Mutating an antibody Fv against the LexA repressor

The surface covered by this antibody Fv consisted mainly of a helix near the target's N-terminus, the end of a second helix and a loop near the C-terminus of the sequence shown. It combined hydrophobic side chains with several charged ones. The target was the LexA repressor from Alphaproteobacteria, possibly just one domain of it.

Target sequence: MLTPRQHEALVFLAAYTKRTGYSPSFGEIAEALELASKSNVHRLIKALEERGYIRRLPNRSRAIEILKKPQGQKEQS

Starting Fv: VH: QVQLVQSGAEVKKPGASVKLSCKASGYTFTLSSINWVRQAPGQGLEWIGRIIQVIDDTSYAQKFQGRATLTADESTSTAYMELSSLRSEDTAVYFCARRDLLSPRIILDYWGQGTLVTVSS VL: DIQMTQSPSSLSASVGDRVTITCRASQSIGRRLNWYQQKPGKAPKLLIYAASSLESGVPSRFSGSGSGTDFTLTISSLQPEDFATYYCQQSYSLPYTFGQGTKVEIK

A model of the two together, with the target as the first chain:
Amino acid sequence: MLTPRQHEALVFLAAYTKRTGYSPSFGEIAEALELASKSNVHRLIKALEERGYIRRLPNRSRAIEILKKPQGQKEQS
Amino acid sequence: QVQLVQSGAEVKKPGASVKLSCKASGYTFTLSSINWVRQAPGQGLEWIGRIIQVIDDTSYAQKFQGRATLTADESTSTAYMELSSLRSEDTAVYFCARRDLLSPRIILDYWGQGTLVTVSS
Amino acid sequence: DIQMTQSPSSLSASVGDRVTITCRASQSIGRRLNWYQQKPGKAPKLLIYAASSLESGVPSRFSGSGSGTDFTLTISSLQPEDFATYYCQQSYSLPYTFGQGTKVEIK
């Protein structure tokens, strides 16, 4: 189960990737989620990885693969 | 231009179901969520739920969990809301509204015209 | 669920008056607060997002302020077309919830 911020990040990743064919940069994620820094983005991305929702490809920016979709029930945003 | 056009008014008896539609145009349907909000006569606004097409995700207010079902059809750019086991207190205008998933704003920026559902015996 | 309480429930004012509507959340919502205007028979229209940011095409006489639990919508000089009901709405957590509304009547 994802926190509201984690869910928001996953949704943005999915929408951005659907539009463009590649992943947003951490700067673009920070801007879209109104986060103060890229370190906050790193924390969200790490949490999504640990929970199995995404995988980062090593040594590549813009290379985040979405592995599973969240369940919508009882989520907080 | 973004437009959401909803299906026409419905009159239902208690215990029936209703399925409402919301057809989107002027933008890429799957890059938004569609939210459903109702308003009983003379009352305020009540959020029912939302569907996020791009990840097949649905969320409902607890009050509607188990009675409301949100679906969407990408090929027709149409969202649907089905509400079952209707009661008189479900009499309301039902709105669909979109949120742009690529925007940092968590807002409902475009709304359909609303569909009146009347539940009476 | 986060309860949103608006005050007042209704008000009457003259053209040119300064109008203030308040909204209180039952817990902190940061700045995740939107304001909508609704005229009879119409869908709501977004005025203010993120507590204080003005939506495109909305007249500058509308402004919003606040954070945490207490928020204010201000109309600096009421115009005849501002006759409507105004709703605050939190976008912090699901379910999204609205205040009960404030009806503004022009004398």

All structures and effects on binding described here came from computational prediction, with no laboratory measurement behind them. Binder residues are marked HC (heavy chain) or LC (light chain), and unmarked residues belong to LexA. Numbering runs sequentially along each chain rather than following an antibody scheme. Each variant was built on and compared with the reference, meaning the best design up to that point.

1. HC I52M/D56N altered CDR-H2, where HC I52 rested against V11 and HC D56 formed a salt bridge with K69. The variant was predicted to bind far worse. It could not be placed reliably on the target, so there were no new contacts to inspect. Replacing a branched side chain with a flexible one, removing the charge, or both could have been responsible.

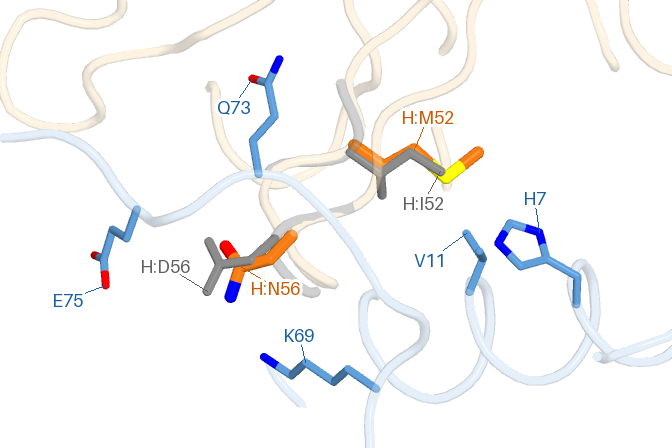
HC I52M/D56N is shown with H7, V11, K69, Q73 and E75, with old side chains in gray, new ones in orange and target residues in blue. The close-ups each come from a single predicted structure, whose polar contacts are dashed; only those that persist from model to model count as bonds in the text.

2. HC L102N/LC Y92V replaced a CDR-H3 leucine that lay against F12, A15, Y16 and R19, and a CDR-L3 tyrosine that grazed S77. The modelled interface deteriorated. HC N102 retained only R19, now with a hydrogen bond, and LC V92 made no consistent contact. A polar amide probably suited this partly aromatic patch less well than leucine, although the mutations were not tested separately.

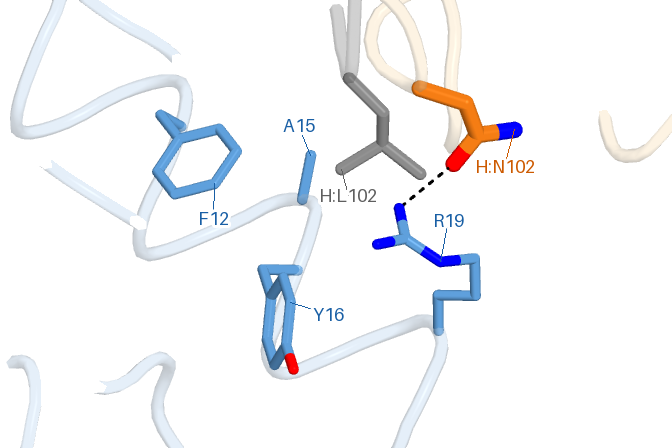
HC L102N is shown with target residues F12, A15, Y16 and R19.

3. HC L31K put lysine in place of a CDR-H1 leucine that touched A15, K18 and R19. This mutation was predicted to destabilize the complex severely, and no dependable binding geometry emerged. Leucine can lie against alanine and the hydrocarbon stems of basic side chains, whereas lysine probably brought its positive charge too close to K18 and R19.

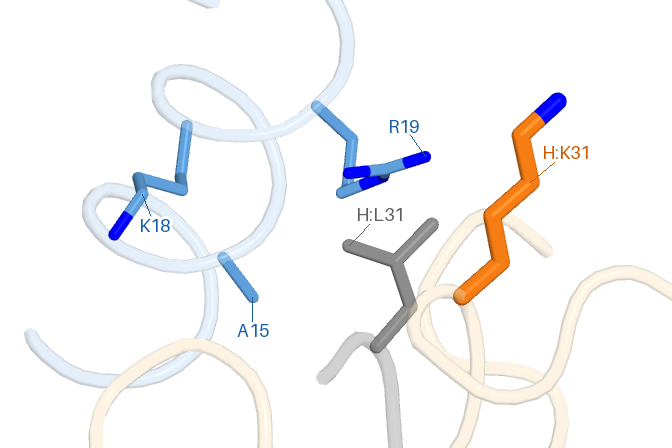
HC L31K appears beside target residues A15, K18 and R19.

4. HC L31F/V54E/I55G changed the same leucine and two CDR-H2 residues: HC V54, which contacted A14 and K18, and HC I55, which contacted V11 and P70. The variant underperformed by a wide margin in silico, and its position on LexA was uncertain. Added bulk, a new charge and a deleted side chain could each have disturbed the hydrophobic packing.

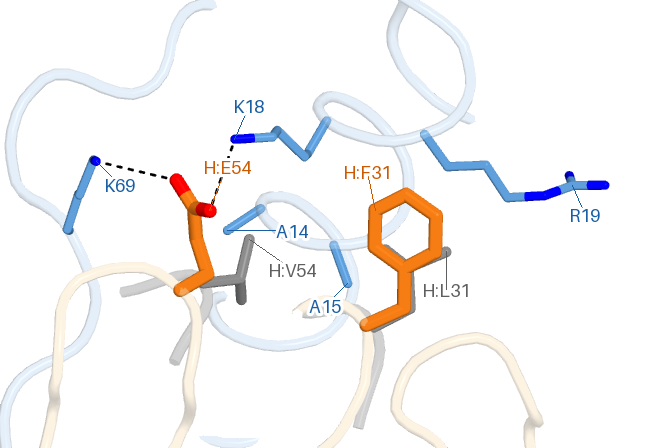
HC V54E and HC L31F are drawn with target residues A14, A15, K18, R19 and K69.

5. LC P95Q replaced a CDR-L3 proline that had no consistent contact with LexA. The variant was predicted to bind better and became the reference. The glutamine made no lasting contact either, but neighboring LC L94 now leaned on H7. Removing proline's backbone restriction may have let the loop settle differently.

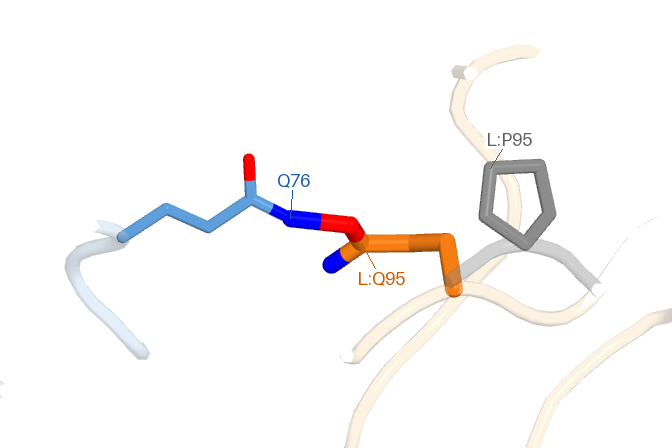
LC P95Q is shown with target residue Q76.

6. HC T30K/L31F/D56N changed a threonine lying against K18, the leucine on A15, K18 and R19, and an aspartate that now only brushed K69 and Q71. It was expected to be a much weaker binder, and no trustworthy arrangement of the complex was found. Repulsion between HC K30 and K18 was plausible, as was crowding by HC F31, but neither was isolated.

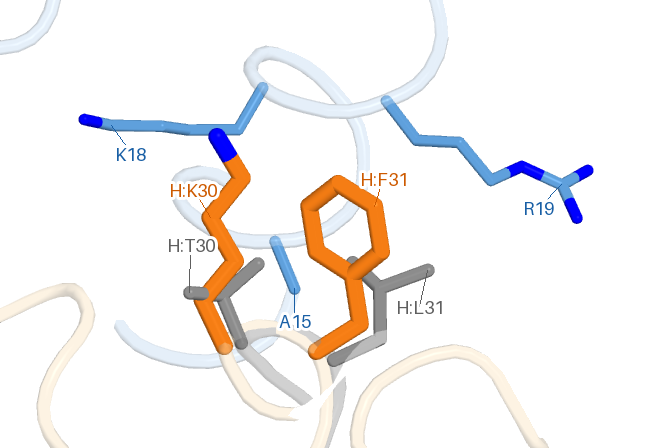
HC T30K/L31F appears with target residues A15, K18 and R19.

7. HC T58S removed a methyl group from a CDR-H2 residue at the edge of contact with K74. Predicted binding was essentially unchanged, and the reference was kept. Serine had no regular partner on the target, suggesting that the original marginal contact contributed little.

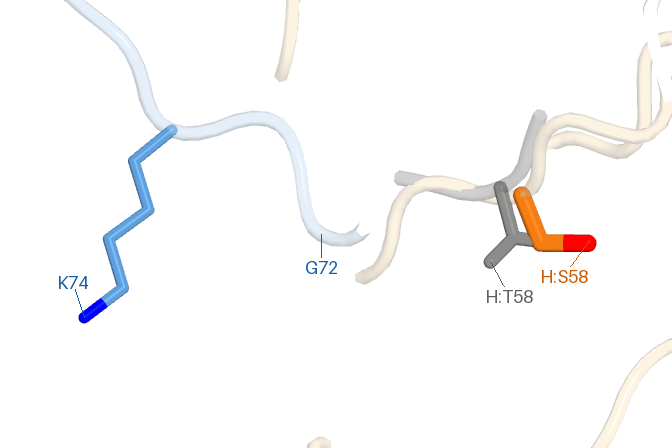
HC T58S is drawn with target residues G72 and K74.

8. HC D57E lengthened a CDR-H2 acid that hydrogen-bonded to H7 and sat against H7 and P70. The modelled interface improved, and the mutation was carried forward. Glutamate made the same contacts, so these did not explain the gain. Its extra methylene may have allowed a more comfortable hydrogen-bond geometry.

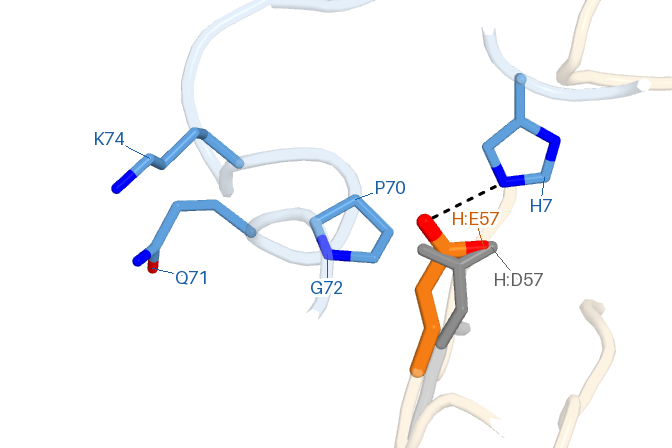
HC D57E is shown with target residues H7, P70, Q71, G72 and K74.

9. HC I107G/LC G30S/LC L94F changed two residues without persistent target contacts, in CDR-H3 and CDR-L1, and a CDR-L3 leucine that touched H7 and Q73. The variant outperformed the reference in silico and replaced it. The Fv shifted on LexA, with LC F94 covering T3, P4 and H7. HC R99 gained a salt bridge to E8, HC I52 met V11 and HC R105 met E34. In exchange, HC L102 left F12, HC P104 left E34 and HC I106 left E8. The broader aromatic ring and altered loop flexibility could both have encouraged this rearrangement.

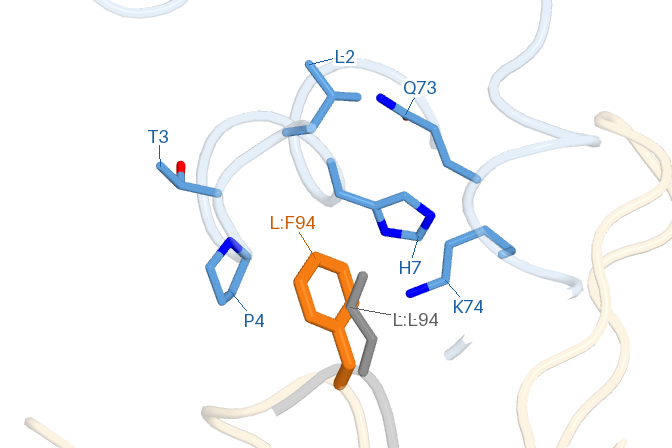
LC L94F appears among target residues L2, T3, P4, H7, Q73 and K74.

10. HC T30S/LC S91G/LC Y92N involved the threonine on K18 and two CDR-L3 residues near R5. LC S91 skimmed that arginine, while LC Y92 lay against it and hydrogen-bonded to it through the backbone. The variant performed about the same in silico and was not retained. HC S30 added a hydrogen bond to K18, and LC N92 kept the backbone bond while trading packing for another hydrogen bond to R5. These polar gains may merely have offset the lost packing.

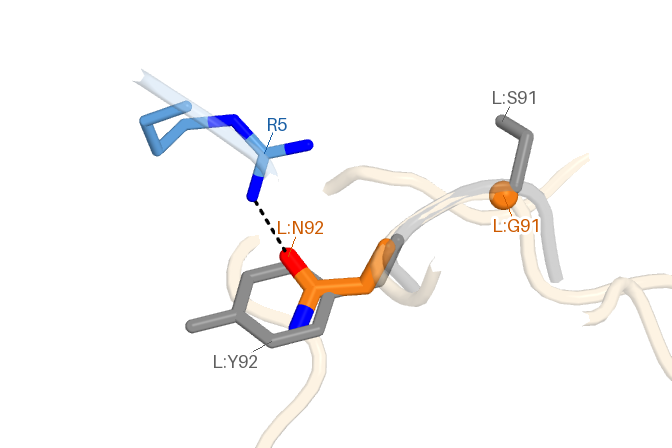
LC S91G/Y92N is shown with target residue R5.

11. HC I55D/LC R32F/LC F94E replaced the isoleucine now on K69 and P70, a CDR-L1 arginine, and the phenylalanine on T3, P4 and H7. LC R32 had sat against the like-charged R5 while forming a salt bridge with E8 and a hydrogen bond to the L33 backbone. The modelled interface deteriorated sharply. HC D55 scarcely reached P70, LC F32 kept only R5, and LC E94 kept only H7, with a hydrogen bond. The salt bridge from HC D56 to K69 and the packing of LC Y92 on R5 also disappeared. Charging two hydrophobic positions and removing a partner for E8 may all have contributed.

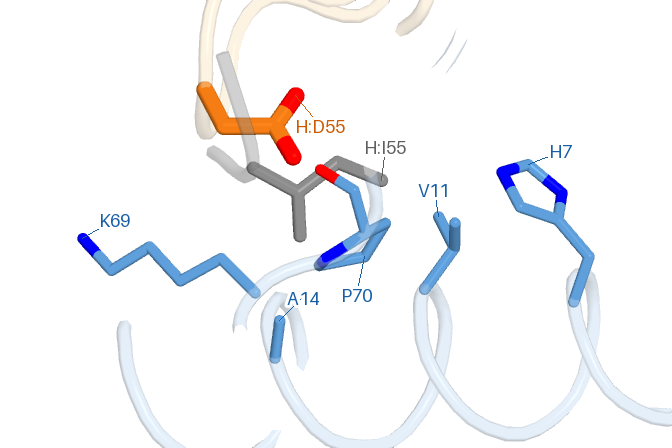
HC I55D is drawn with target residues H7, V11, A14, K69 and P70.

12. HC E57L/LC R32N exchanged the glutamate bonded to H7 and the arginine contacting R5, E8 and L33. The pair was predicted to destabilize the complex. HC L57 still touched H7 but could not hydrogen-bond to it, LC N32 lost hold of the target, and LC Y92 lost its contacts with R5. The missing polar interactions probably outweighed any relief of repulsion between the arginines.

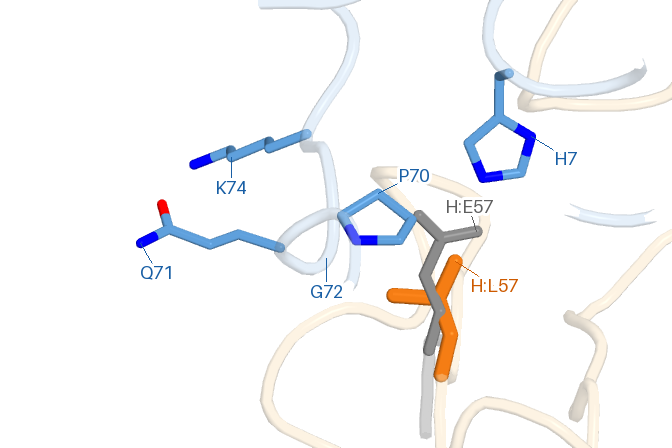
HC E57L appears with target residues H7, P70, Q71, G72 and K74.

13. HC S59E added an acid at a CDR-H2 position with no sustained target contact. The variant was expected to bind about as well as the reference, which stayed in place. Glutamate only brushed Q73 and K74, probably too loosely to benefit from the lysine's opposite charge.

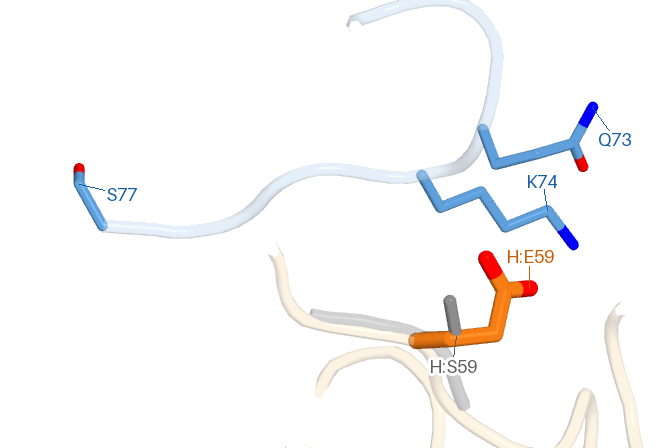
HC S59E is shown with target residues Q73, K74 and S77.

14. HC I55F/I106R replaced the isoleucine on K69 and P70 and a CDR-H3 isoleucine that no longer engaged LexA. These mutations were predicted to stabilize the complex, and both entered the reference. HC F55 kept K69 and P70 while reaching L10, V11 and A14, whereas HC R106 found no consistent partner. LC F94 gained Q73 and E75, although HC V54 lost K18 and HC D56 lost its salt bridge to K69. A ring spanning helix and loop seemed the likelier explanation, but an indirect effect of the arginine remained possible.

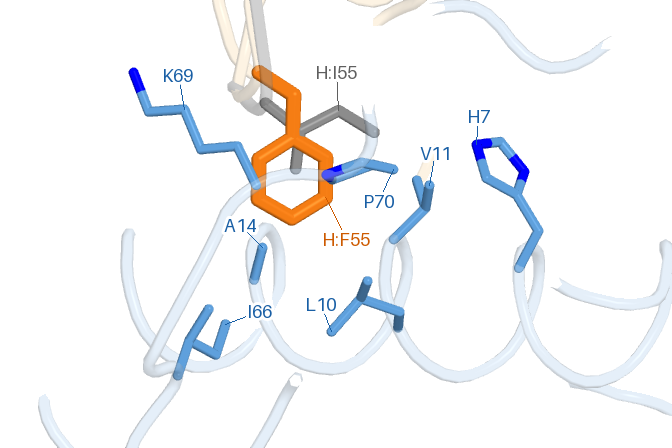
HC I55F appears among target residues H7, L10, V11, A14, I66, K69 and P70.

15. LC Y92F removed the hydroxyl from the tyrosine that lay against R5 and bonded to it through the backbone. The modelled interface neither improved nor deteriorated appreciably, so the reference stood. Phenylalanine preserved both interactions, suggesting that the hydroxyl was dispensable.

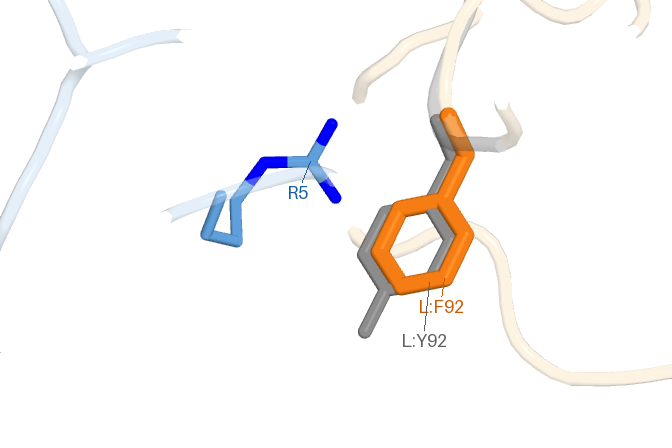
LC Y92F is drawn with target residue R5.

The best design overall was variant 14, carrying HC I55F/D57E/I106R/I107G and LC G30S/L94F/P95Q. It was predicted to bind far better than the starting Fv, and its interface was modelled with confidence.

Final Fv: VH: QVQLVQSGAEVKKPGASVKLSCKASGYTFTLSSINWVRQAPGQGLEWIGRIIQVFDETSYAQKFQGRATLTADESTSTAYMELSSLRSEDTAVYFCARRDLLSPRRGLDYWGQGTLVTVSS VL: DIQMTQSPSSLSASVGDRVTITCRASQSISRRLNWYQQKPGKAPKLLIYAASSLESGVPSRFSGSGSGTDFTLTISSLQPEDFATYYCQQSYSFQYTFGQGTKVEIK

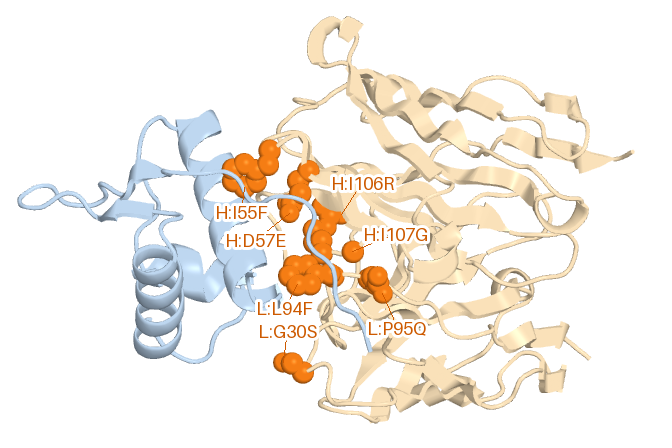
The whole final complex is shown with LexA in pale blue, the Fv in pale orange and side chains that differ from the start as orange spheres.

Against this target, the predictions favored hydrophobic coverage of the first helix by HC L31, HC I52, HC V54, HC L101, HC L102 and HC P104. The best model also had aromatic rings at HC 55 and LC 94, each linking the N-terminal region to the C-terminal loop, although both arrived with other mutations. Around this core, the predictions favored glutamate at HC 57 for H7 and glutamine over proline at LC 95. Arginines met the target's acids, with HC R99 and LC R32 on E8, and HC R105 and LC R31 on E34.

The clearest thing to avoid was lysine at HC 31, beside K18 and R19. Combined mutations also argued against putting polar or acidic side chains at the hydrophobic contacts, or giving up the polar interactions of HC E57 and LC R32. The changes tried at HC 58 and HC 59, and removal of the hydroxyl at LC 92, made little predicted difference.